Student: The target is a toxin from Rhodopseudomonas: MARKFRLSEQAEADLNSIWRYIASADVRAANGQIDRLTEAMDLLAEAPLAGRARPEFGAQLRSFFLRGYTIFYVVTPGGIEIARVLHERMDIDPADFS

The starting antibody Fv, numbered sequentially along each chain, is: VH: EVQLQESGPGLVKPSETLSLTCTVSGFSLDDDGLSWVRQPPGKGLEWLGVMLLGDKTIYNSVFKSRLTISKDNSKNQVSLKLSSVTAADTAVYYCARLFLFAFVFAYWGQGTLVTVSS VL: DIVLTQSPDSLAVSLGERATINCRASESVDSGSRDYLHWFQQKPGQPPKLLIYRANIQRSGIPDRFSGSGSRTDFTLTISSLQAEDVAVYYCHQFNGGRSTFGGGTKVEIK

The two are predicted to dock like this:
């Protein structure tokens, strides 16, 4: 059984916001950034411990930084679940993960 | 919380105009697309059209001569008008939020049944 | 317009057995290397529920028994071990270039 990532509703909304932000200037760049993020999620699903533990935001939470964005995820039996995808300049609050 | 709710008359007479409203909350109509999809009783889903960014509308060619989709941001509403209806237009009508990063209808309203009958 | 052809139109499967639903597109649904092909489940009296998007990405909360595969013109939804709550009609859907089409649906029943 291949390891997979799943997107939470919040992570879906995060990706949609990232796409809209970039696409206002360049749709190809927006699509490219989404592709890089989802490719990183595929890799993290195969190597879930590659990200950094973030217990200050949640006991099981891990993060992985990629090109100005941080992927927040938890490890699952089948791979990972993506909790949030946040821009590096956004204030990060534990409530963002509740 | 994202919510979409269709509303309008449940009964419309043949040859008249079917008029529906989708009221949204939890997102901005300027940020995402909103589409209308219908389902005749016992049949499959039919895409009608979409309101995209910049108030651009794209219509299914089968319906485009009778179909108007419009937006009112002050009321958080998108409207559907389908003119010259017949019994074939009897269906459940859904509005759906389109996420552009994946071109997917991620959220749907509950739907409203419109019956075209004399 | 891209025509999506689902097969079979209906499918009867015993509890715990595998159900396989196919969707063929009349032309490739990919844009740039991404397949904008999605799967929905619909139960009577309810709106469609998104299961899988971009051919194989699953939403949180969707059971692991649902999976999507395929590319370009040929796509498959698999339910690895059918449960009673999986009785529904399943639709494939694409949205390319601002134009959307649905497959005709596949009714899944318990044998």
């Amino acid at each position: 059984m291949a390891r997979k990532f799943r997107l939470s509703e919040q992570a879906e909304a995060d990706l949609n916001s990232i796409w809209r932000y970039i696409a206002s200037a360049d749709v190809r760049a927006a699509n490219g950034q989404i592709d890089r993020l989802t490719e990183a999620m595929d890799l993290l699903a195969e190597a879930p411990l590659a990200g950094r533990a973030r217990p200050e935001f949640g006991a099981q939470l891990r993060s992985f930084f990629l090109r100005g964005y941080t992927i927040f995820y938890v490890v699952t039996p089948g791979g990972i679940e993506i909790a949030r995808v946040l821009h590096e300049r956004m204030d990060i609050d534990p409530a963002d993960f509740s | 919380e994202v919510q979409l709710q269709e509303s309008g008359p449940g009964l419309v007479k043949p040859s008249e105009t079917l008029s529906l409203t989708c009221t949204v909350s939890g997102f901005s109509l300027d940020d995402d697309g909103l589409s209308w999809v219908r389902q005749p009783p016992g049949k499959g889903l039919e895409w009608l059209g979409v309101m995209l960014l910049g108030d651009k509308t794209i219509y299914n060619s089968v319906f485009k001569s009778r179909l108007t989709i419009s937006k009112d941001n002050s009321k958080n509403q998108v409207s559907l008008k389908l003119s010259s209806v017949t019994a074939a237009d009897t269906a459940v009508y859904y509005c759906a939020r389109l996420f552009l990063f994946a071109f997917v209808f991620a959220y749907w309203g509950q739907g409203t049944l419109v019956t075209v009958s004399s | 317009d891209i025509v999506l052809t689902q097969s079979p139109d209906s499918l009867a499967v015993s509890l715990g057995e595998r159900a396989t639903i196919n969707c063929r597109a009349s032309e490739s649904v990919d844009s740039g290397s991404r397949d904008y092909l999605h799967w929905f489940q619909q139960k009577p009296g309810q709106p469609p529920k998104l299961l899988i998007y971009r051919a194989n990405i699953q939403r949180s909360g969707i059971p692991d028994r649902f999976s999507g595969s395929g590319s370009r013109t040929d796509f498959t939804l698999t339910i690895s071990s059918l449960q009673a709550e999986d009785v529904a009609v399943y639709y494939c859907h694409q949205f390319n270039g601002g134009r959307s089409t649905f497959g005709g649906g596949t009714k899944v029943e318990i044998k």

Tutor: Every structure and every change in binding here is a computer prediction, with no laboratory measurement behind it.

Student: What does VL p.Arg59Asn do?

Tutor: VL Arg59, in CDR-L2, lies against the toxin's Glu12 and forms a salt bridge with it. Predicted affinity falls sharply, and the model cannot place the antibody reliably. Asparagine is shorter and neutral, so the lost charge pair is a likely cause.

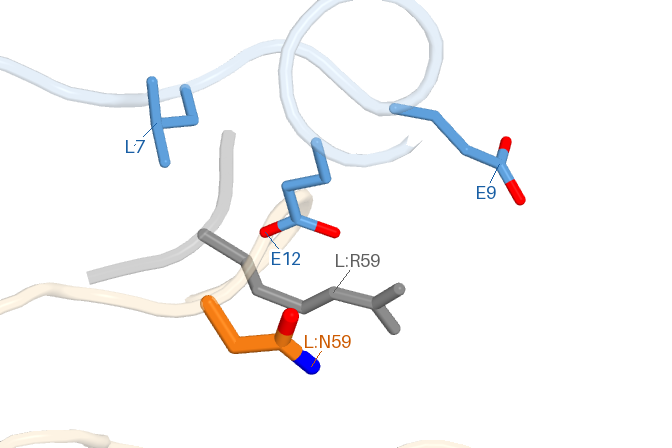
VL p.Arg59Asn near the toxin's Leu7, Glu9 and Glu12, with the old side chain gray, the new one orange and toxin residues blue. In every panel, a dashed line is a polar contact in that particular model; a bond that most other predictions lack is treated as absent in the text.

Student: And VL p.Tyr53Arg?

Tutor: This framework tyrosine rests on the toxin's Leu7 and Glu12, hydrogen-bonding to the latter. Predicted affinity falls. Arginine reaches both residues and even makes a salt bridge with Glu12, but a flexible, charged chain probably suits the neighboring leucine less than a ring does.

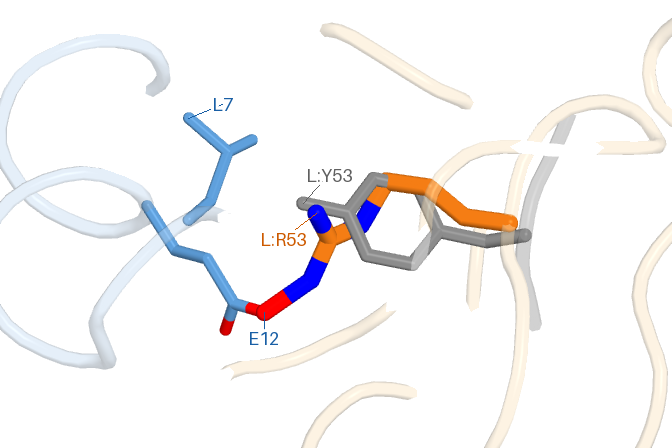
VL p.Tyr53Arg beside the toxin's Leu7 and Glu12.

Student: What about VL p.Ser60Met?

Tutor: VL Ser60, in CDR-L2, hydrogen-bonds to the toxin's Glu81 and to its backbone at Leu7 and Ser8. Predicted affinity holds steady, so the parent sequence, the best so far, stays. Methionine lies against those three residues and Arg6, perhaps making up in packing what it loses in hydrogen bonds.

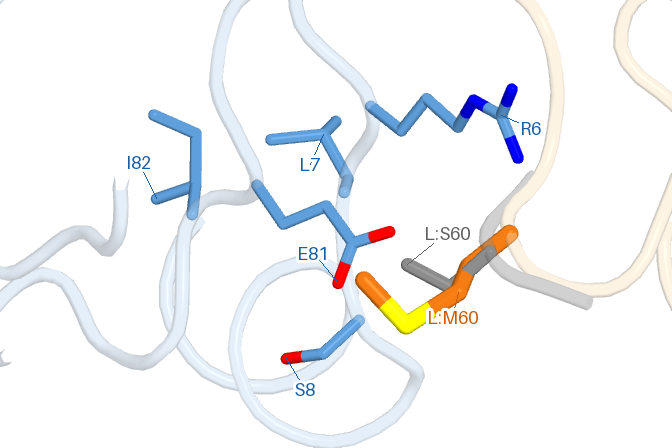
VL p.Ser60Met with the toxin's Arg6, Leu7, Ser8 and Glu81.

Student: How does VH p.Phe99Tyr fare?

Tutor: VH Phe99, in CDR-H3, sits against Glu12 and Asn16 on a toxin helix. Predicted affinity rises, and this candidate becomes the parent sequence. Tyrosine keeps both contacts, while VH Phe101 gains a backbone hydrogen bond to the toxin's Asn16. The added hydroxyl may suit these polar surroundings and help seat the loop.

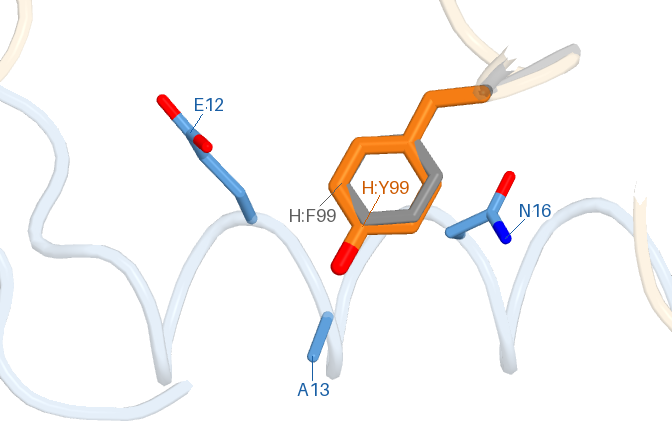
VH p.Phe99Tyr against the toxin's Glu12, Ala13 and Asn16.

Student: Suppose VH p.Tyr107Leu comes with VL p.Arg54Val.

Tutor: VH Tyr107, in CDR-H3, hydrogen-bonds to the toxin's Glu9, and VL Arg54, in CDR-L2, makes a salt bridge with its Asp35. With both mutations, predicted affinity falls. Leucine only grazes Glu9, and valine has no lasting contact. Two polar links go at once, so this candidate alone cannot say which matters.

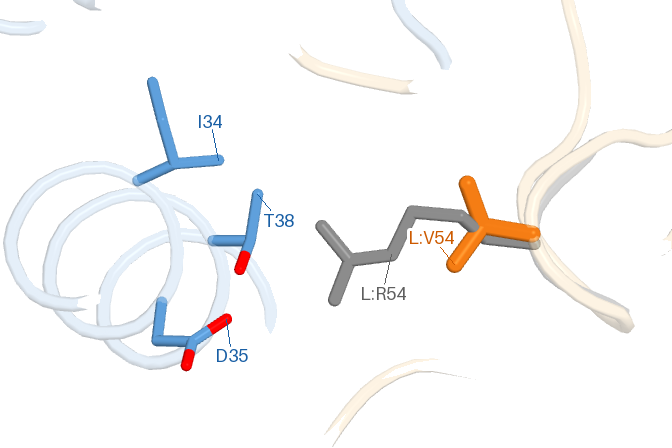
VL p.Arg54Val near the toxin's Ile34, Asp35 and Thr38.

Student: What about VL p.Arg54Thr alone?

Tutor: It replaces the same partner of the toxin's Asp35. Predicted affinity is about unchanged, and the parent sequence stays. Threonine makes no persistent contact, so that salt bridge looks dispensable. This casts suspicion on losing VH Tyr107 in the previous candidate, though valine and threonine need not behave alike.

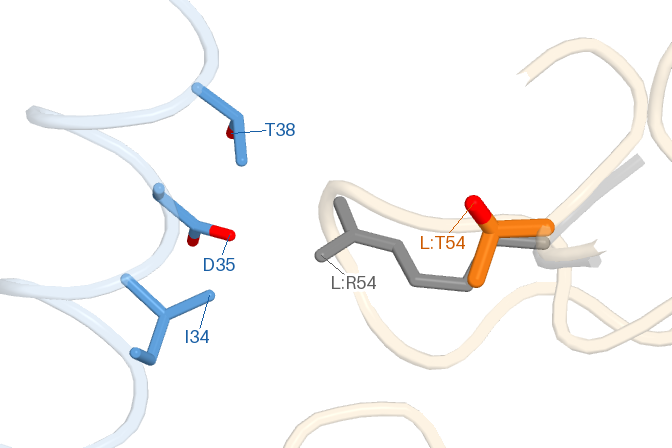
VL p.Arg54Thr near the toxin's Ile34, Asp35 and Thr38.

Student: And VH p.Asp31Glu with VH p.Tyr99His?

Tutor: VH Asp31, in CDR-H1, forms a salt bridge with the toxin's Arg20, while VH Tyr99 covers its Glu12 and Asn16. There is a steep fall in predicted affinity, and no dependable binding pose emerges. Glutamate keeps the charge but is longer, and histidine has a smaller ring. Either could be responsible.

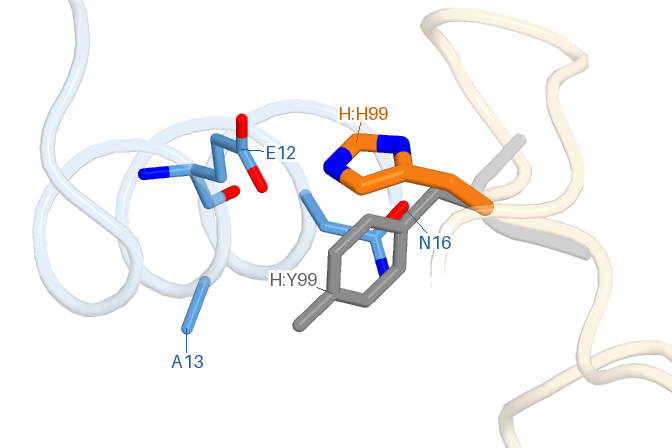
VH p.Tyr99His overlaid on the parent's pose, with the toxin's Glu12, Ala13 and Asn16.

Student: What happens with VL p.Arg34His and VL p.Tyr36Asn?

Tutor: Both are in CDR-L1. VL Arg34 lies against the toxin's Asn31 and pairs with its Asp35, while VL Tyr36 just brushes Asn31. Predicted affinity falls. Histidine hydrogen-bonds to Asp35, and the new asparagine has no steady partner. Trading a salt bridge for a hydrogen bond may be the cost, but the mutations are not separated.

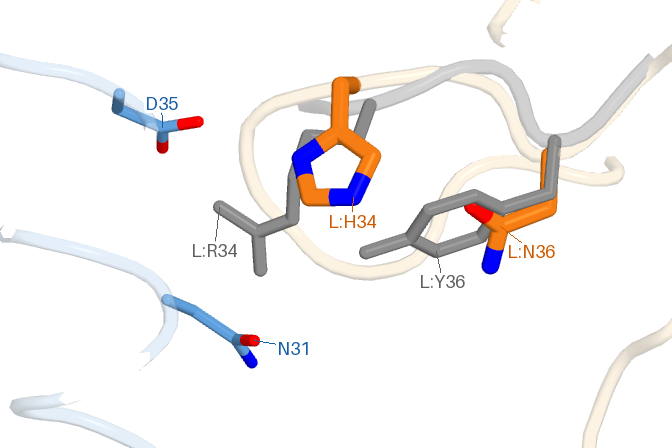
VL p.Arg34His and p.Tyr36Asn beside the toxin's Asn31 and Asp35.

Student: How about VL p.Tyr53Asn plus VL p.Ser60Leu?

Tutor: The tyrosine contacts the toxin's Leu7 and Glu12, and the serine bonds to its Glu81 and nearby backbone. This pair lowers predicted affinity. Asparagine hardly reaches the tyrosine's partners. Leucine keeps the backbone bond to Leu7 and lies against Arg6, Ser8 and Glu81. Since methionine is tolerated at VL 60, the missing ring is the likelier cause.

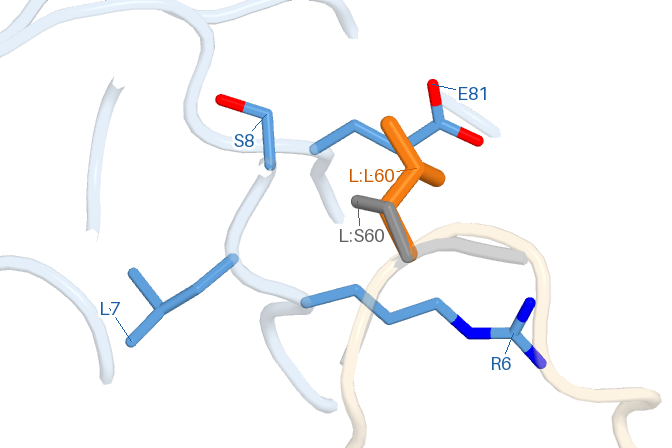
VL p.Ser60Leu with the toxin's Arg6, Leu7, Ser8 and Glu81.

Student: What does VH p.Leu100Ser do?

Tutor: VH Leu100, in CDR-H3, touches the toxin's Trp19 and bonds through its backbone to the toxin's Asn16. Predicted affinity rises, and the mutation joins VH Tyr99 in the parent sequence. Serine makes the same contacts, so they do not explain the gain. A smaller side chain might let the loop settle more easily.

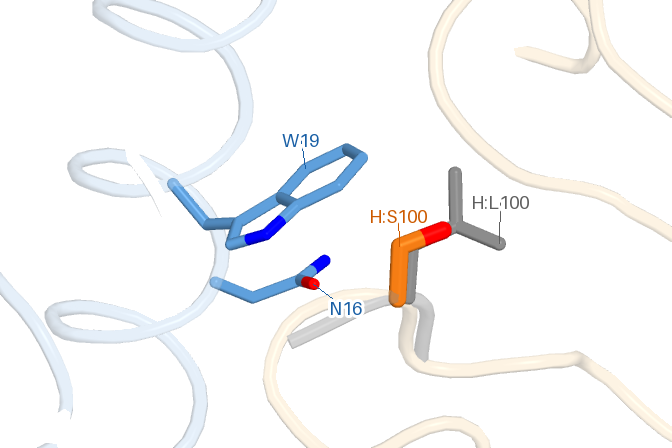
VH p.Leu100Ser beside the toxin's Asn16 and Trp19.

Student: And VH p.Leu34Val with VH p.Phe101Trp?

Tutor: VH Leu34, in CDR-H1, has no regular contact with the toxin. VH Phe101, in CDR-H3, nestles among its Glu12, Leu15, Asn16, Trp19 and Ile34, with a backbone bond to Asn16. Predicted affinity falls. Tryptophan also reaches Leu7 and swaps that bond for one to Glu12's backbone, while valine stays out of contact. The larger ring may fit less well, or valine may disturb the antibody internally.

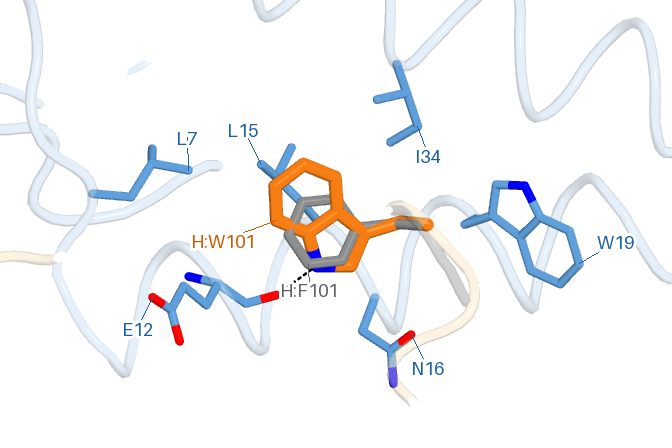
VH p.Phe101Trp among the toxin's Leu7, Glu12, Leu15, Asn16, Trp19 and Ile34.

Student: What about VH p.Tyr99His by itself?

Tutor: The tyrosine still lies on the toxin's Glu12 and Asn16. Predicted affinity falls drastically, again without a trustworthy pose. Histidine alone could therefore account for the earlier result with VH p.Asp31Glu. The site seems to need the broader, more hydrophobic ring shared by phenylalanine and tyrosine.

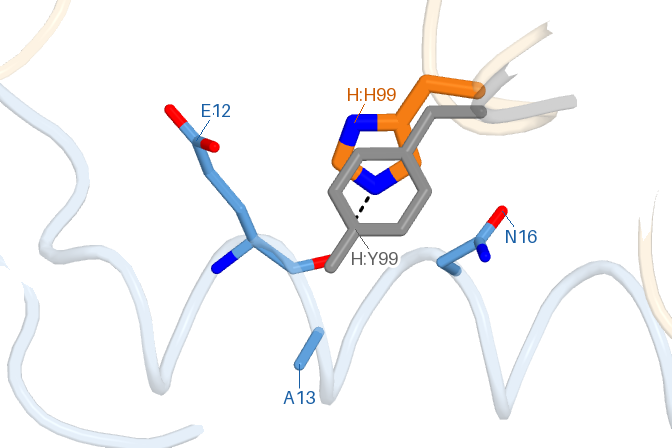
VH p.Tyr99His with the toxin's Glu12, Ala13 and Asn16.

Student: Suppose we combine VH p.Ser100Phe and VL p.Arg34Tyr.

Tutor: The serine contacts the toxin's Asn16 and Trp19, and the arginine its Asn31 and Asp35. For this candidate, predicted affinity falls. Phenylalanine keeps the serine's contacts. Tyrosine touches Asp35 and hydrogen-bonds to the toxin's Thr38, and VL Arg54 also turns to Thr38, so both salt bridges to Asp35 disappear. That loss, extra bulk at VH 100, or both may be responsible.

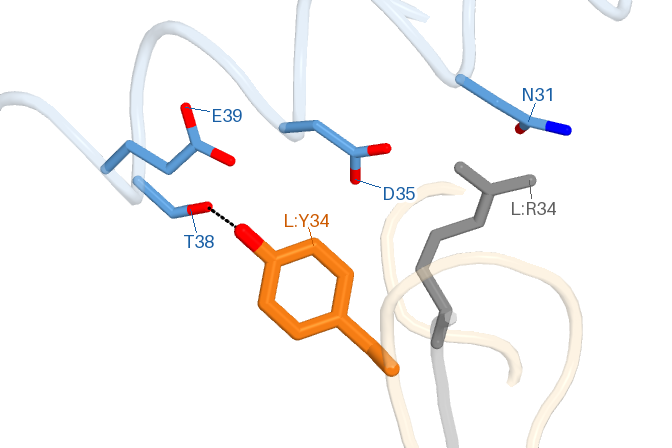
VL p.Arg34Tyr near the toxin's Asn31, Asp35, Thr38 and Glu39.

Student: How does VH p.Phe101Pro fare?

Tutor: It replaces the ring lodged among the toxin's Leu15, Trp19 and Ile34, at a residue whose backbone bonds to Asn16. The fall in predicted affinity is large, and the complex has no reliable arrangement. Proline lacks both the aromatic ring and a backbone NH, and probably distorts CDR-H3 too.

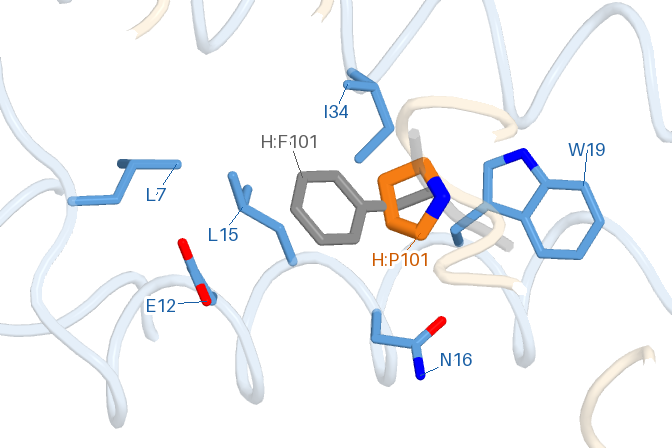
VH p.Phe101Pro with the toxin's Leu15, Asn16, Trp19 and Ile34.

Student: And VL p.Ser60Asp?

Tutor: In this parent sequence, the serine touches the toxin's Ser8 and hydrogen-bonds to its Glu81 and Leu7 backbone. Predicted affinity falls. Aspartate keeps only the Ser8 contact and brings a negative charge near Glu81, so repulsion is likely. VL Tyr53, Ile57 and Gln58 each lose some packing, which VH Phe103 newly touching the toxin's Trp19 apparently cannot offset.

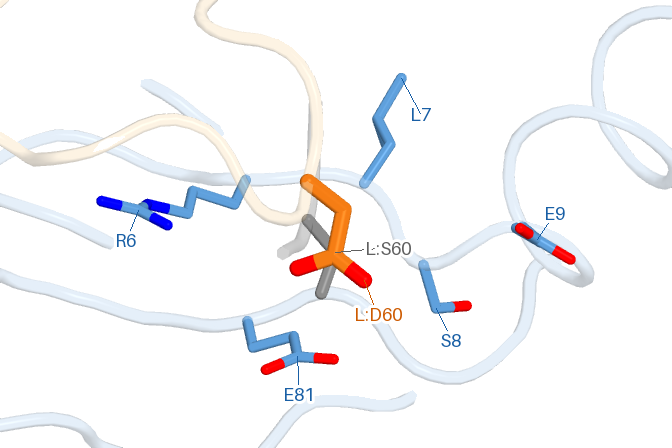
VL p.Ser60Asp near the toxin's Leu7, Ser8 and Glu81.

Student: What about VH p.Phe101Ser?

Tutor: Again the starting point is the ring against the toxin's Glu12, Leu15, Asn16, Trp19 and Ile34. Predicted affinity falls, though less than with proline. Serine keeps the backbone bond to Asn16, adds another bond to it and still touches Trp19, but loses the rest. An extra hydrogen bond seems a poor substitute for covering this hydrophobic patch.

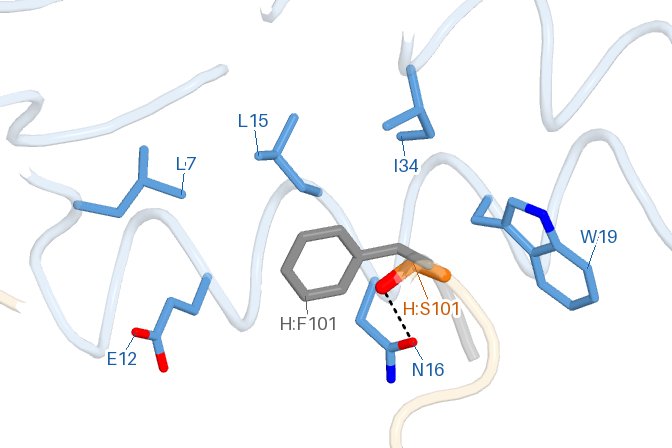
VH p.Phe101Ser with the toxin's Leu15, Asn16, Trp19 and Ile34.

Student: And VH p.Phe101Trp paired with VL p.Gln58Leu?

Tutor: The phenylalanine occupies that patch. VL Gln58, in CDR-L2, lies against the toxin's Arg6 and hydrogen-bonds to it and to the Leu7 backbone. Predicted affinity barely moves, so the parent sequence stands. Tryptophan sits as before, leucine keeps only the packing on Arg6, and VL Arg54, Ile57 and Ser60 each lose a contact. Both mutations may be neutral, or their effects may cancel.

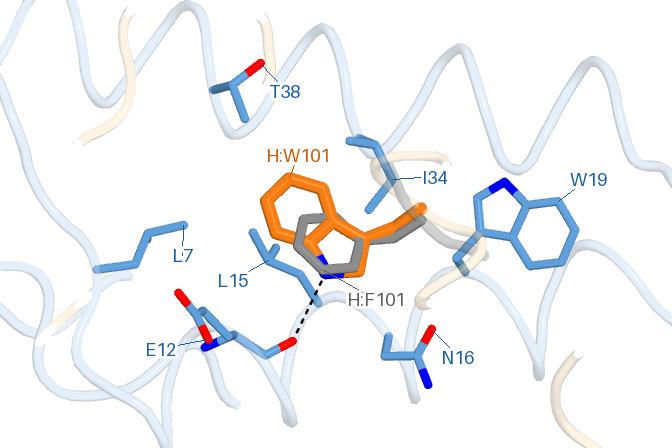
VH p.Phe101Trp among the toxin's Leu7, Leu15, Trp19, Ile34 and Thr38.

Student: What happens with VL p.Ile57Leu and VL p.Gln58Leu?

Tutor: VL Ile57, in CDR-L2, rests on Phe5 and Leu7 in a toxin strand, and the glutamine bonds to that strand's Arg6 and Leu7. Predicted affinity rises, and both mutations enter the parent sequence. VL Leu57 lies on Phe5 and VL Leu58 on Arg6. VL Ser60 trades its bonds to the toxin's Leu7 and Glu81 for contacts with Glu9 and Glu12. VL Arg54 bonds to the toxin's Thr38, and VL Asp64 loses its salt bridge to Arg6. The loop may settle into a better fit, but neither leucine can be credited alone.

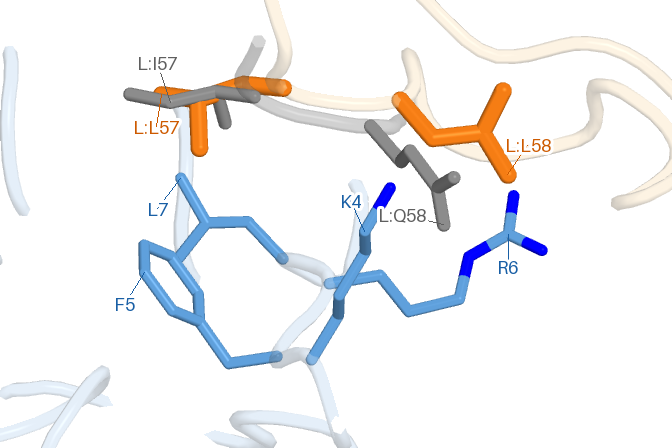
VL p.Ile57Leu and p.Gln58Leu along the toxin's Lys4, Phe5, Arg6 and Leu7.

Student: Which design is best overall?

Tutor: The one carrying VH p.Phe99Tyr, VH p.Leu100Ser, VL p.Ile57Leu and VL p.Gln58Leu. Its predicted affinity is far above the starting antibody's, and its interface is modelled with confidence. Its sequence is: VH: EVQLQESGPGLVKPSETLSLTCTVSGFSLDDDGLSWVRQPPGKGLEWLGVMLLGDKTIYNSVFKSRLTISKDNSKNQVSLKLSSVTAADTAVYYCARLYSFAFVFAYWGQGTLVTVSS VL: DIVLTQSPDSLAVSLGERATINCRASESVDSGSRDYLHWFQQKPGQPPKLLIYRANLLRSGIPDRFSGSGSRTDFTLTISSLQAEDVAVYYCHQFNGGRSTFGGGTKVEIK

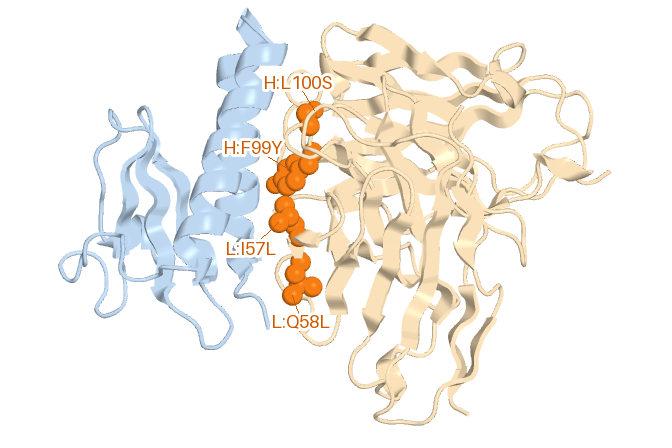
The final complex, with the toxin pale blue, the antibody pale orange and side chains that differ from the start as orange spheres.

Student: So what does this toxin want from a binder?

Tutor: The predictions favor a CDR-H3 that fits closely against the helix bearing the toxin's Glu12, Asn16 and Trp19. That means a six-membered aromatic ring at VH 99, preferably tyrosine, a small serine at VH 100, and phenylalanine at VH 101 to cover the toxin's Leu15, Trp19 and Ile34.

They also favor VL Arg59 and Tyr53 around the toxin's Glu12, and leucines together at VL 57 and 58 along its strand. VL Arg34 opposite the toxin's Asp35 and VH Tyr107 near its Glu9 seem worth keeping, though they change only in double mutants. VH Asp32 pairs with the toxin's Arg20 but is untested, and VL 54 tolerates threonine.

The predictions argue against histidine at VH 99, proline or serine at VH 101, asparagine at VL 59, arginine at VL 53, and a negative charge at VL 60 beside the toxin's Glu81.